Shaping a nanobody against a DUF2384 protein

A tryptophan sits on a helix of our target, in a site that mixes oily side chains with charged ones. The target is the DUF2384 domain-containing protein of Endobacter medicaginis, and our binder is a 124-residue nanobody.

Here is the target: MSTPAASSDTPTDAESAAAVKAVLALMERWQLSDSQQCAVLGIDAAQLAEWRAGRVELRPVDARSLGLLLSIHRSLRMAFTDPERGYAWVRKPNEAFAGRSALNVMCEPGGLERVAAYLAAEIMIQ

Here is the starting binder: QVQLVESGGGLVQAGGSLKVSCAASGRPVRLLNMAWFRQAPGKEREFVSGIQILGALEYADSVKGRFTISRDNTKNTVSLQMDSLKPEDTAVYYCAAAARISIALDDEENLDYWGQGTQVTVSS

The two are predicted to dock like this:
Amino acid sequence: MSTPAASSDTPTDAESAAAVKAVLALMERWQLSDSQQCAVLGIDAAQLAEWRAGRVELRPVDARSLGLLLSIHRSLRMAFTDPERGYAWVRKPNEAFAGRSALNVMCEPGGLERVAAYLAAEIMIQ
Amino acid sequence: QVQLVESGGGLVQAGGSLKVSCAASGRPVRLLNMAWFRQAPGKEREFVSGIQILGALEYADSVKGRFTISRDNTKNTVSLQMDSLKPEDTAVYYCAAAARISIALDDEENLDYWGQGTQVTVSS
Repeated sequence: MSTPAASSDTPTDAESAAAVKAVLALMERWQLSDSQQCAVLGIDAAQLAEWRAGRVELRPVDARSLGLLLSIHRSLRMAFTDPERGYAWVRKPNEAFAGRSALNVMCEPGGLERVAAYLAAEIMIQ
Repeated sequence: QVQLVESGGGLVQAGGSLKVSCAASGRPVRLLNMAWFRQAPGKEREFVSGIQILGALEYADSVKGRFTISRDNTKNTVSLQMDSLKPEDTAVYYCAAAARISIALDDEENLDYWGQGTQVTVSS
């Protein structure tokens, strides 16, 4: 079976590897444990180890999760002049999430979408 | 511009509870970073608790677990529920705010609007 050339909307292998590398670095800045990284990404420990080794194969759901994480990061970079405050925000209790942190929400099914949507809406209002 | 009016201060016995509220006008509280500071006689004003525009909650170590900050967008107020009060909580409590998206709430120089304060006295 052959695969046609990727469109402009489909990431190349290099773009996929770069996105994974960027997200893994981001998750280290957020101080996530391995189990939290798995939960947020929706992958198991074996697949996380493959990604850390640079062996990246993405399902469509993986590309979506990486995109949401990068969108969350971009929103926080727009909101916080000091990037360390954006990393800290992810871990703080938050009234928008009933006193839970954004990190706790992102570990749940649908949580990446909820956090990304919240940030996009709040920044648009400003 | 933004005006802040505190209420709910008073005298309470140690171990008791009290709620102070801050009514804001001129801007919705959901578009404000809001903080409570307090100043005891002869001491520097210190950060107590805050709530950021993006919803993050902050507490000074000395009040964690005893104080709860909340926001009521309908009444346009921010409240501080103070439980398990101690004599060392005695102070004038000030409400403060800034309209910028995100700032360090524990640095009073970042807060642009201030109320006149409400006295909280905790007797032993």

Numbering is sequential along each chain and follows no antibody scheme. Every structure and outcome here is computed rather than measured, so real binding may differ. All changes are to the binder, and each mutant is compared with the reference, the best design so far.

We begin with I51V, L54Y and S102D together. In CDR2, Ile51 touches the target's Glu95, while Leu54 nestles among its Phe80, Trp89, Leu119 and Glu122. In CDR3, Ser102 meets target Phe80. For this mutant, predicted affinity improves, and it becomes the reference. Val51 retains its contact, and Tyr54 trades target Leu119 for Ala79, Ile123 and Gln126. Asp102 adds hydrogen bonds to the target's Thr81 and Asp82 and a salt bridge to its Arg85. That charge pairing plausibly helps, but we cannot separate the three changes here.

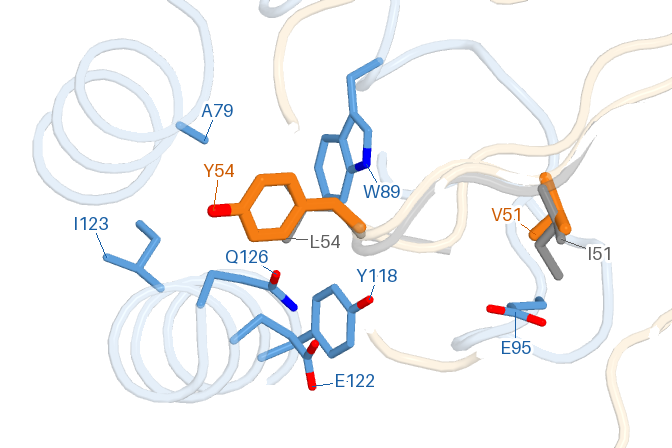
L54Y and I51V, with old side chains gray, new ones orange, and target residues including Trp89, Glu95 and Glu122 blue. Dashes in these pictures mark polar contacts in a single prediction; some don't hold up in repeat predictions, and the text doesn't count them.

Consider L57Y. Leu57 lies along target Pro93, Asn94 and Glu95, with a backbone hydrogen bond to Pro93. Modelled affinity is sharply lowered, so leucine stays. Tyrosine keeps all the same partners, which leaves the loss unexplained.

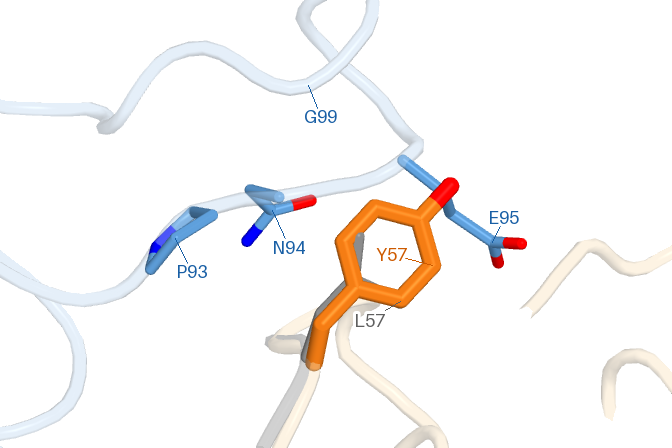
L57Y beside target Pro93, Asn94, Glu95 and Gly99.

A104E replaces a CDR3 alanine that only grazes target Arg85. The predicted complex appears more stable than the reference, and we keep the change. Glutamate rests against Arg85 and forms a salt bridge, probably supplying both the reach and the opposite charge that alanine lacks.

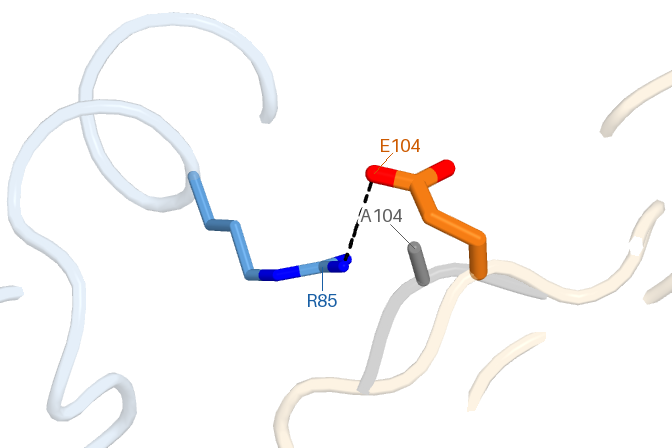
A104E beside target Arg85.

Q52D alters a CDR2 glutamine in marginal contact with target Arg85, Lys92 and Glu95. Expected affinity declines steeply, and Gln52 stays. The mutant cannot be placed reliably on the target, so contacts offer no explanation. Nearby positive charges evidently do not guarantee that an acid will help.

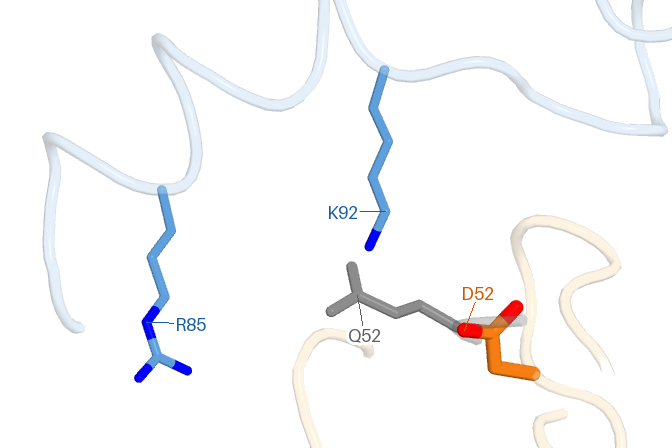
Q52D with target Arg85 and Lys92.

Now take Y54L, which restores the starting residue. Tyr54 currently touches target Ala79, Phe80, Trp89, Glu122 and Ile123. Relative to the reference, computed affinity is raised, and we carry leucine forward. It gives up Ala79 and Ile123 but regains Leu119, while the backbone hydrogen bonds to target Trp89, Asn94 and Tyr118 persist. Leucine seems to fit this largely hydrophobic pocket better, which suggests that our first mutant improves despite its tyrosine.

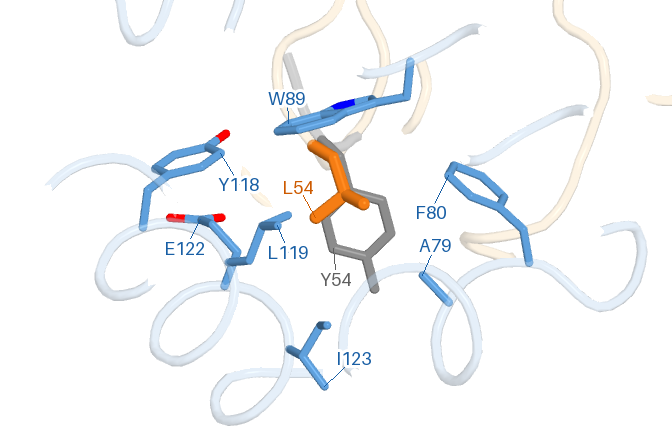
Y54L among target residues including Phe80, Trp89, Leu119 and Ile123.

D102N alters the aspartate that touches target Phe80, hydrogen-bonds to Thr81 and pairs with Arg85. Carrying it, the modelled complex appears less stable, so we keep aspartate. Asparagine holds Phe80 and still bonds to Thr81, but loses the salt bridge and the bond to Thr81's backbone. Binder Ile103 also loses its backbone bond to Arg85. Since the two side chains are similar in shape, charge is the likely difference.

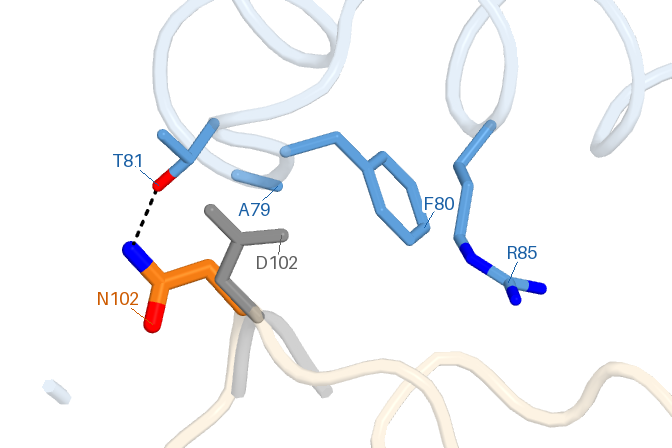
D102N with target Ala79, Phe80, Thr81 and Arg85.

Next come L54N, G55Y and I101N together. Leu54 fills the pocket at target Trp89, Gly55 bonds backbone to backbone with target Glu95, and Ile101 in CDR3 touches target Gln126. Predicted affinity falls a long way, and the reference stands. No trustworthy arrangement of the complex emerges. A polar group in the pocket or bulk at the glycine could be responsible, though no single change can be blamed.

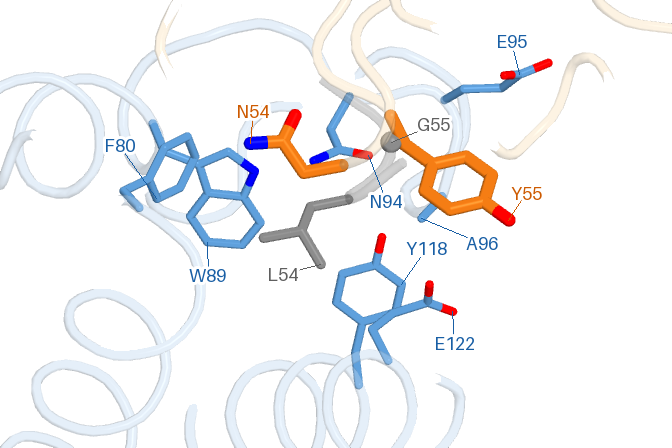
L54N and G55Y among target residues including Phe80, Trp89 and Glu95.

Consider V51H, where valine leans against target Glu95. Expected affinity is neither clearly raised nor lowered, and valine stays. Histidine keeps the contact and adds a hydrogen bond, but the binder's framework Arg71 exchanges its salt bridge to Glu95 for a backbone hydrogen bond. The gains and losses may roughly cancel.

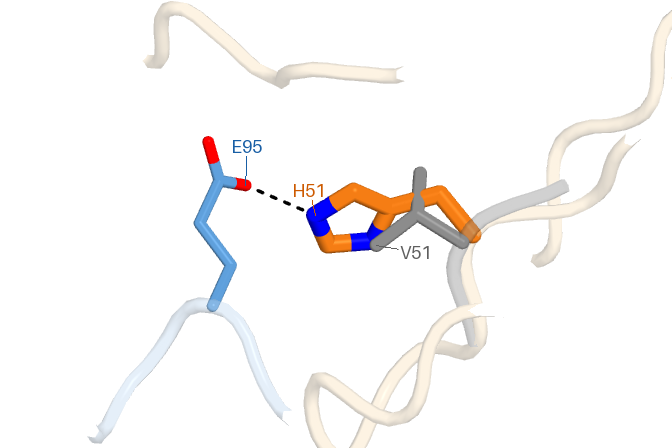
V51H beside target Glu95.

I53V shortens a CDR2 side chain resting on target Gln126. The computed complex appears less stable, so isoleucine remains. Valine only skims target Tyr118, Glu122 and Gln126, suggesting that the missing carbon is needed to span the gap.

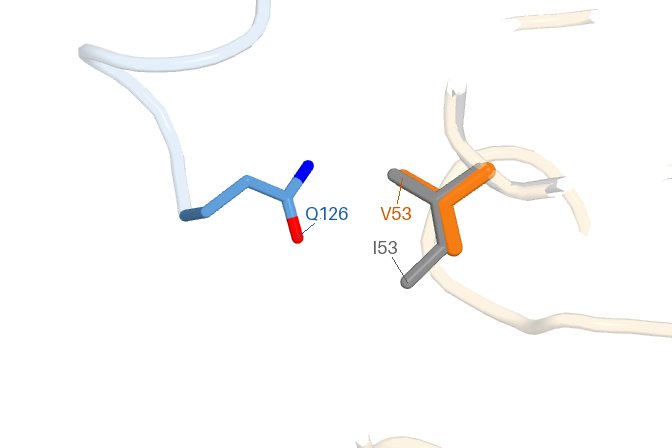
I53V beside target Gln126.

G55I puts a side chain on the glycine whose backbone bonds to target Glu95. For this mutant, predicted affinity declines sharply, and we keep glycine. As with the mutant containing G55Y, the binder's placement is uncertain. Such a close backbone approach may leave no room for bulk, or the loop may need a bend that glycine adopts most easily.

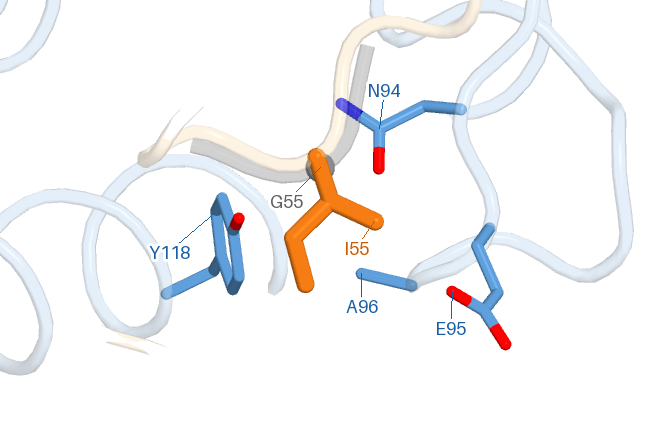
G55I with target Asn94, Glu95, Ala96 and Tyr118.

Next door is A56L, where alanine touches target Lys92. Modelled affinity is greatly lowered, and alanine stays. Leucine reaches target Trp89 as well as Lys92, but binder Glu58 no longer nestles against that lysine. The larger side chain may crowd its neighbours, so an added contact need not be a gain.

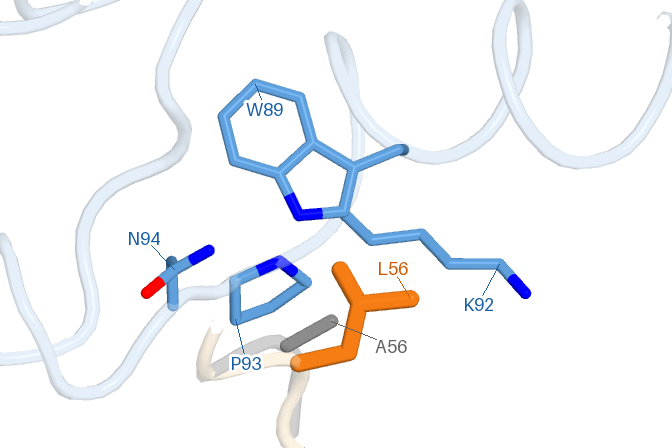
A56L with target Trp89, Lys92, Pro93 and Asn94.

L57D replaces the leucine lying along the target's loop from Pro93 to Glu95. With this change, the complex is predicted to be far less stable, and we set it aside. There is no dependable bound structure to inspect. Aspartate may be repelled by Glu95, but tyrosine also fares badly here, so leucine's particular nonpolar shape probably matters.

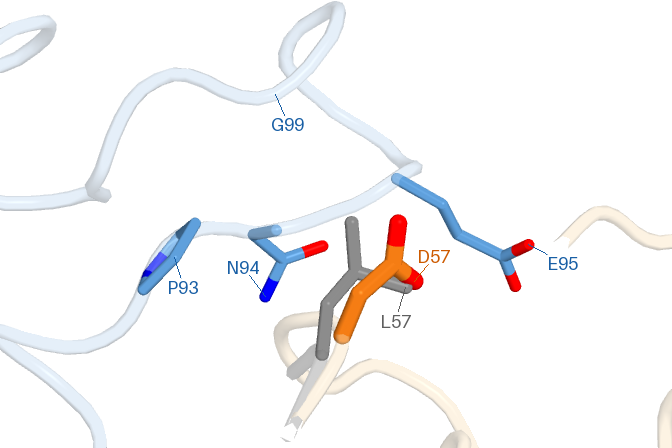
L57D laid onto the earlier design's pose, beside target Pro93, Asn94, Glu95 and Gly99.

Now we combine I53T, L54I and I103E. Ile53 touches target Gln126, Leu54 occupies the pocket, and Ile103 makes a backbone hydrogen bond to target Arg85. Computed affinity drops steeply, and none is kept. Thr53 makes only faint contact, Ile54 loses target Leu119, and Glu103 preserves the backbone bond. Looser packing in CDR2 is a plausible cause, consistent with I53V, though the effects are entangled.

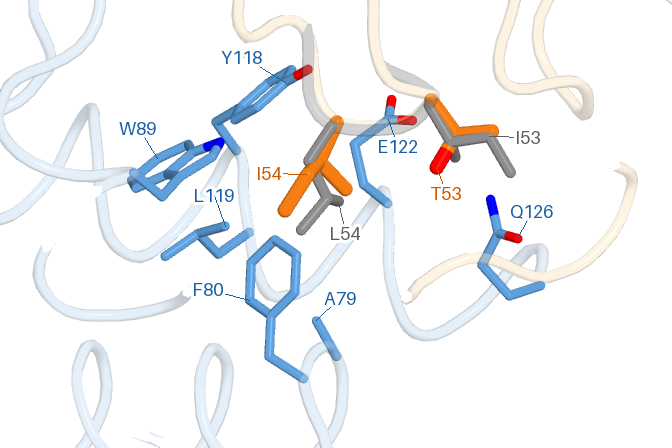
L54I and I53T among target residues including Trp89, Leu119 and Gln126.

Consider A56F, L57T and E104Y. Ala56 touches target Lys92, Leu57 follows the loop beyond it, and Glu104 pairs with target Arg85. Expected affinity is much lower, so the reference holds. Phe56 reaches target Trp89 while binder Glu58 loses its packing against Lys92, echoing A56L. Thr57 keeps only its backbone bond. Tyr104 still touches Arg85 and hydrogen-bonds to target Asp82, but the salt bridge is gone. Any of these could contribute.

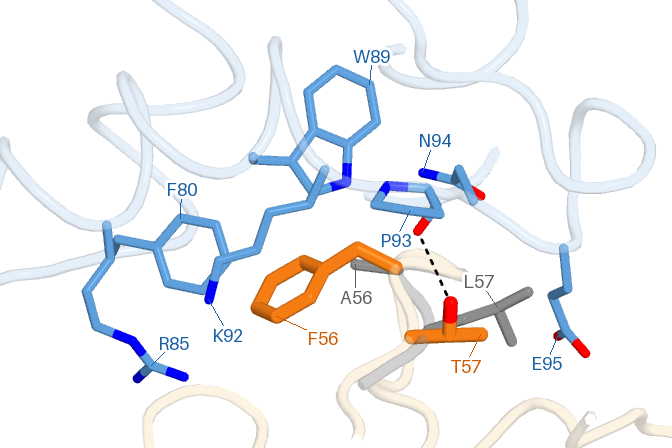
A56F and L57T among target residues including Trp89, Lys92 and Pro93.

E58R reverses the charge of the CDR2 glutamate that forms a salt bridge with target Lys92. The modelled complex appears less stable, and glutamate stays. Arginine brings positive charge close to the lysine, presumably turning attraction into repulsion.

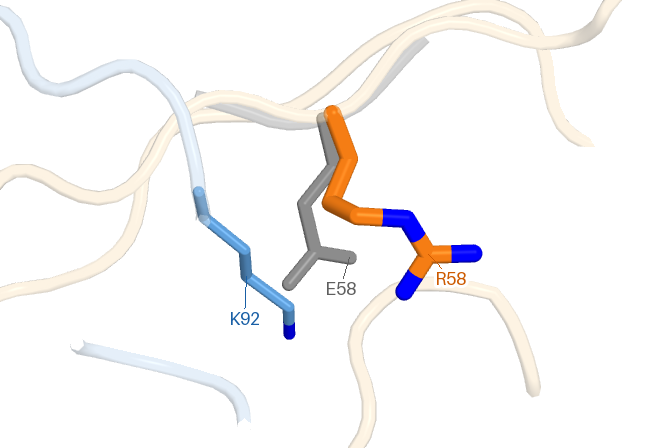
E58R beside target Lys92.

I101V trims the CDR3 isoleucine touching target Gln126. Predicted affinity declines, so we keep isoleucine. Valine still meets Gln126, but binder Leu54 loses contact with target Leu119. The cost may therefore be indirect, through a small shift in how the binder sits.

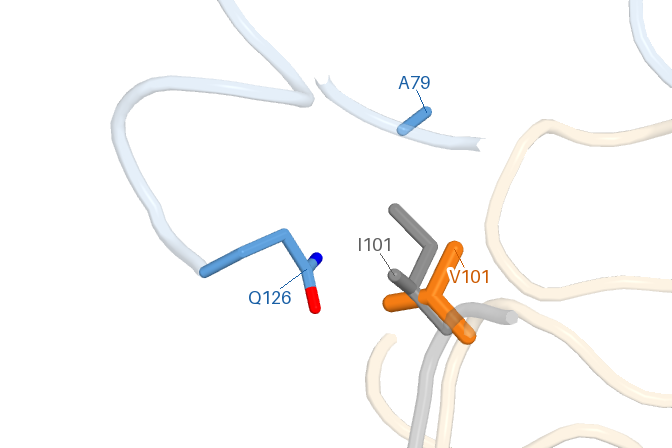
I101V with target Ala79 and Gln126.

The best design overall is the reference reached with Y54L. It differs from the start by I51V, S102D and A104E, is predicted to bind far better, and has a confidently modelled interface.

Here is its sequence: QVQLVESGGGLVQAGGSLKVSCAASGRPVRLLNMAWFRQAPGKEREFVSGVQILGALEYADSVKGRFTISRDNTKNTVSLQMDSLKPEDTAVYYCAAAARIDIELDDEENLDYWGQGTQVTVSS

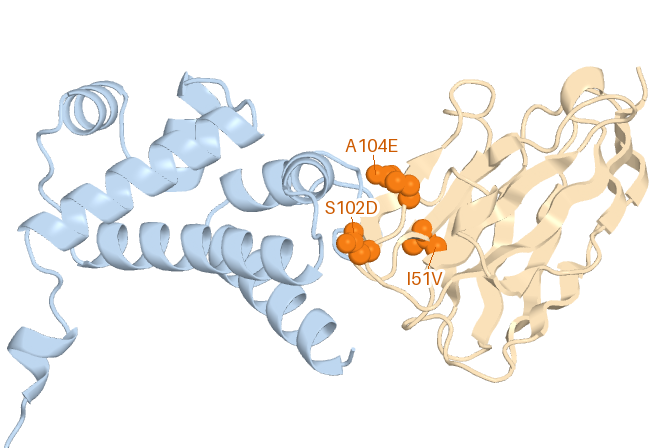
The whole final complex, with the target pale blue, the binder pale orange, and side chains that differ from the start as orange spheres.

So what does this target want? The predictions favor a closely fitted CDR2. Leucine at binder position 54 fills the pocket formed by target Phe80, Trp89, Leu119 and Glu122. Glycine at 55, a small alanine at 56 and leucine at 57 follow the target's loop from Lys92 to Glu95, secured by backbone hydrogen bonds. Isoleucines at 53 and 101 meet target Gln126, while position 51 accepts valine or histidine.

Around that core, the predictions favor complementary charges: binder Asp102 and Glu104 for target Arg85, and binder Glu58 for target Lys92. They argue against neutralizing 102, reversing the charge at 58, adding bulk at 55 or 56, shortening 53 or 101, placing tyrosine at 54 or 57, and introducing aspartate at 52 or 57.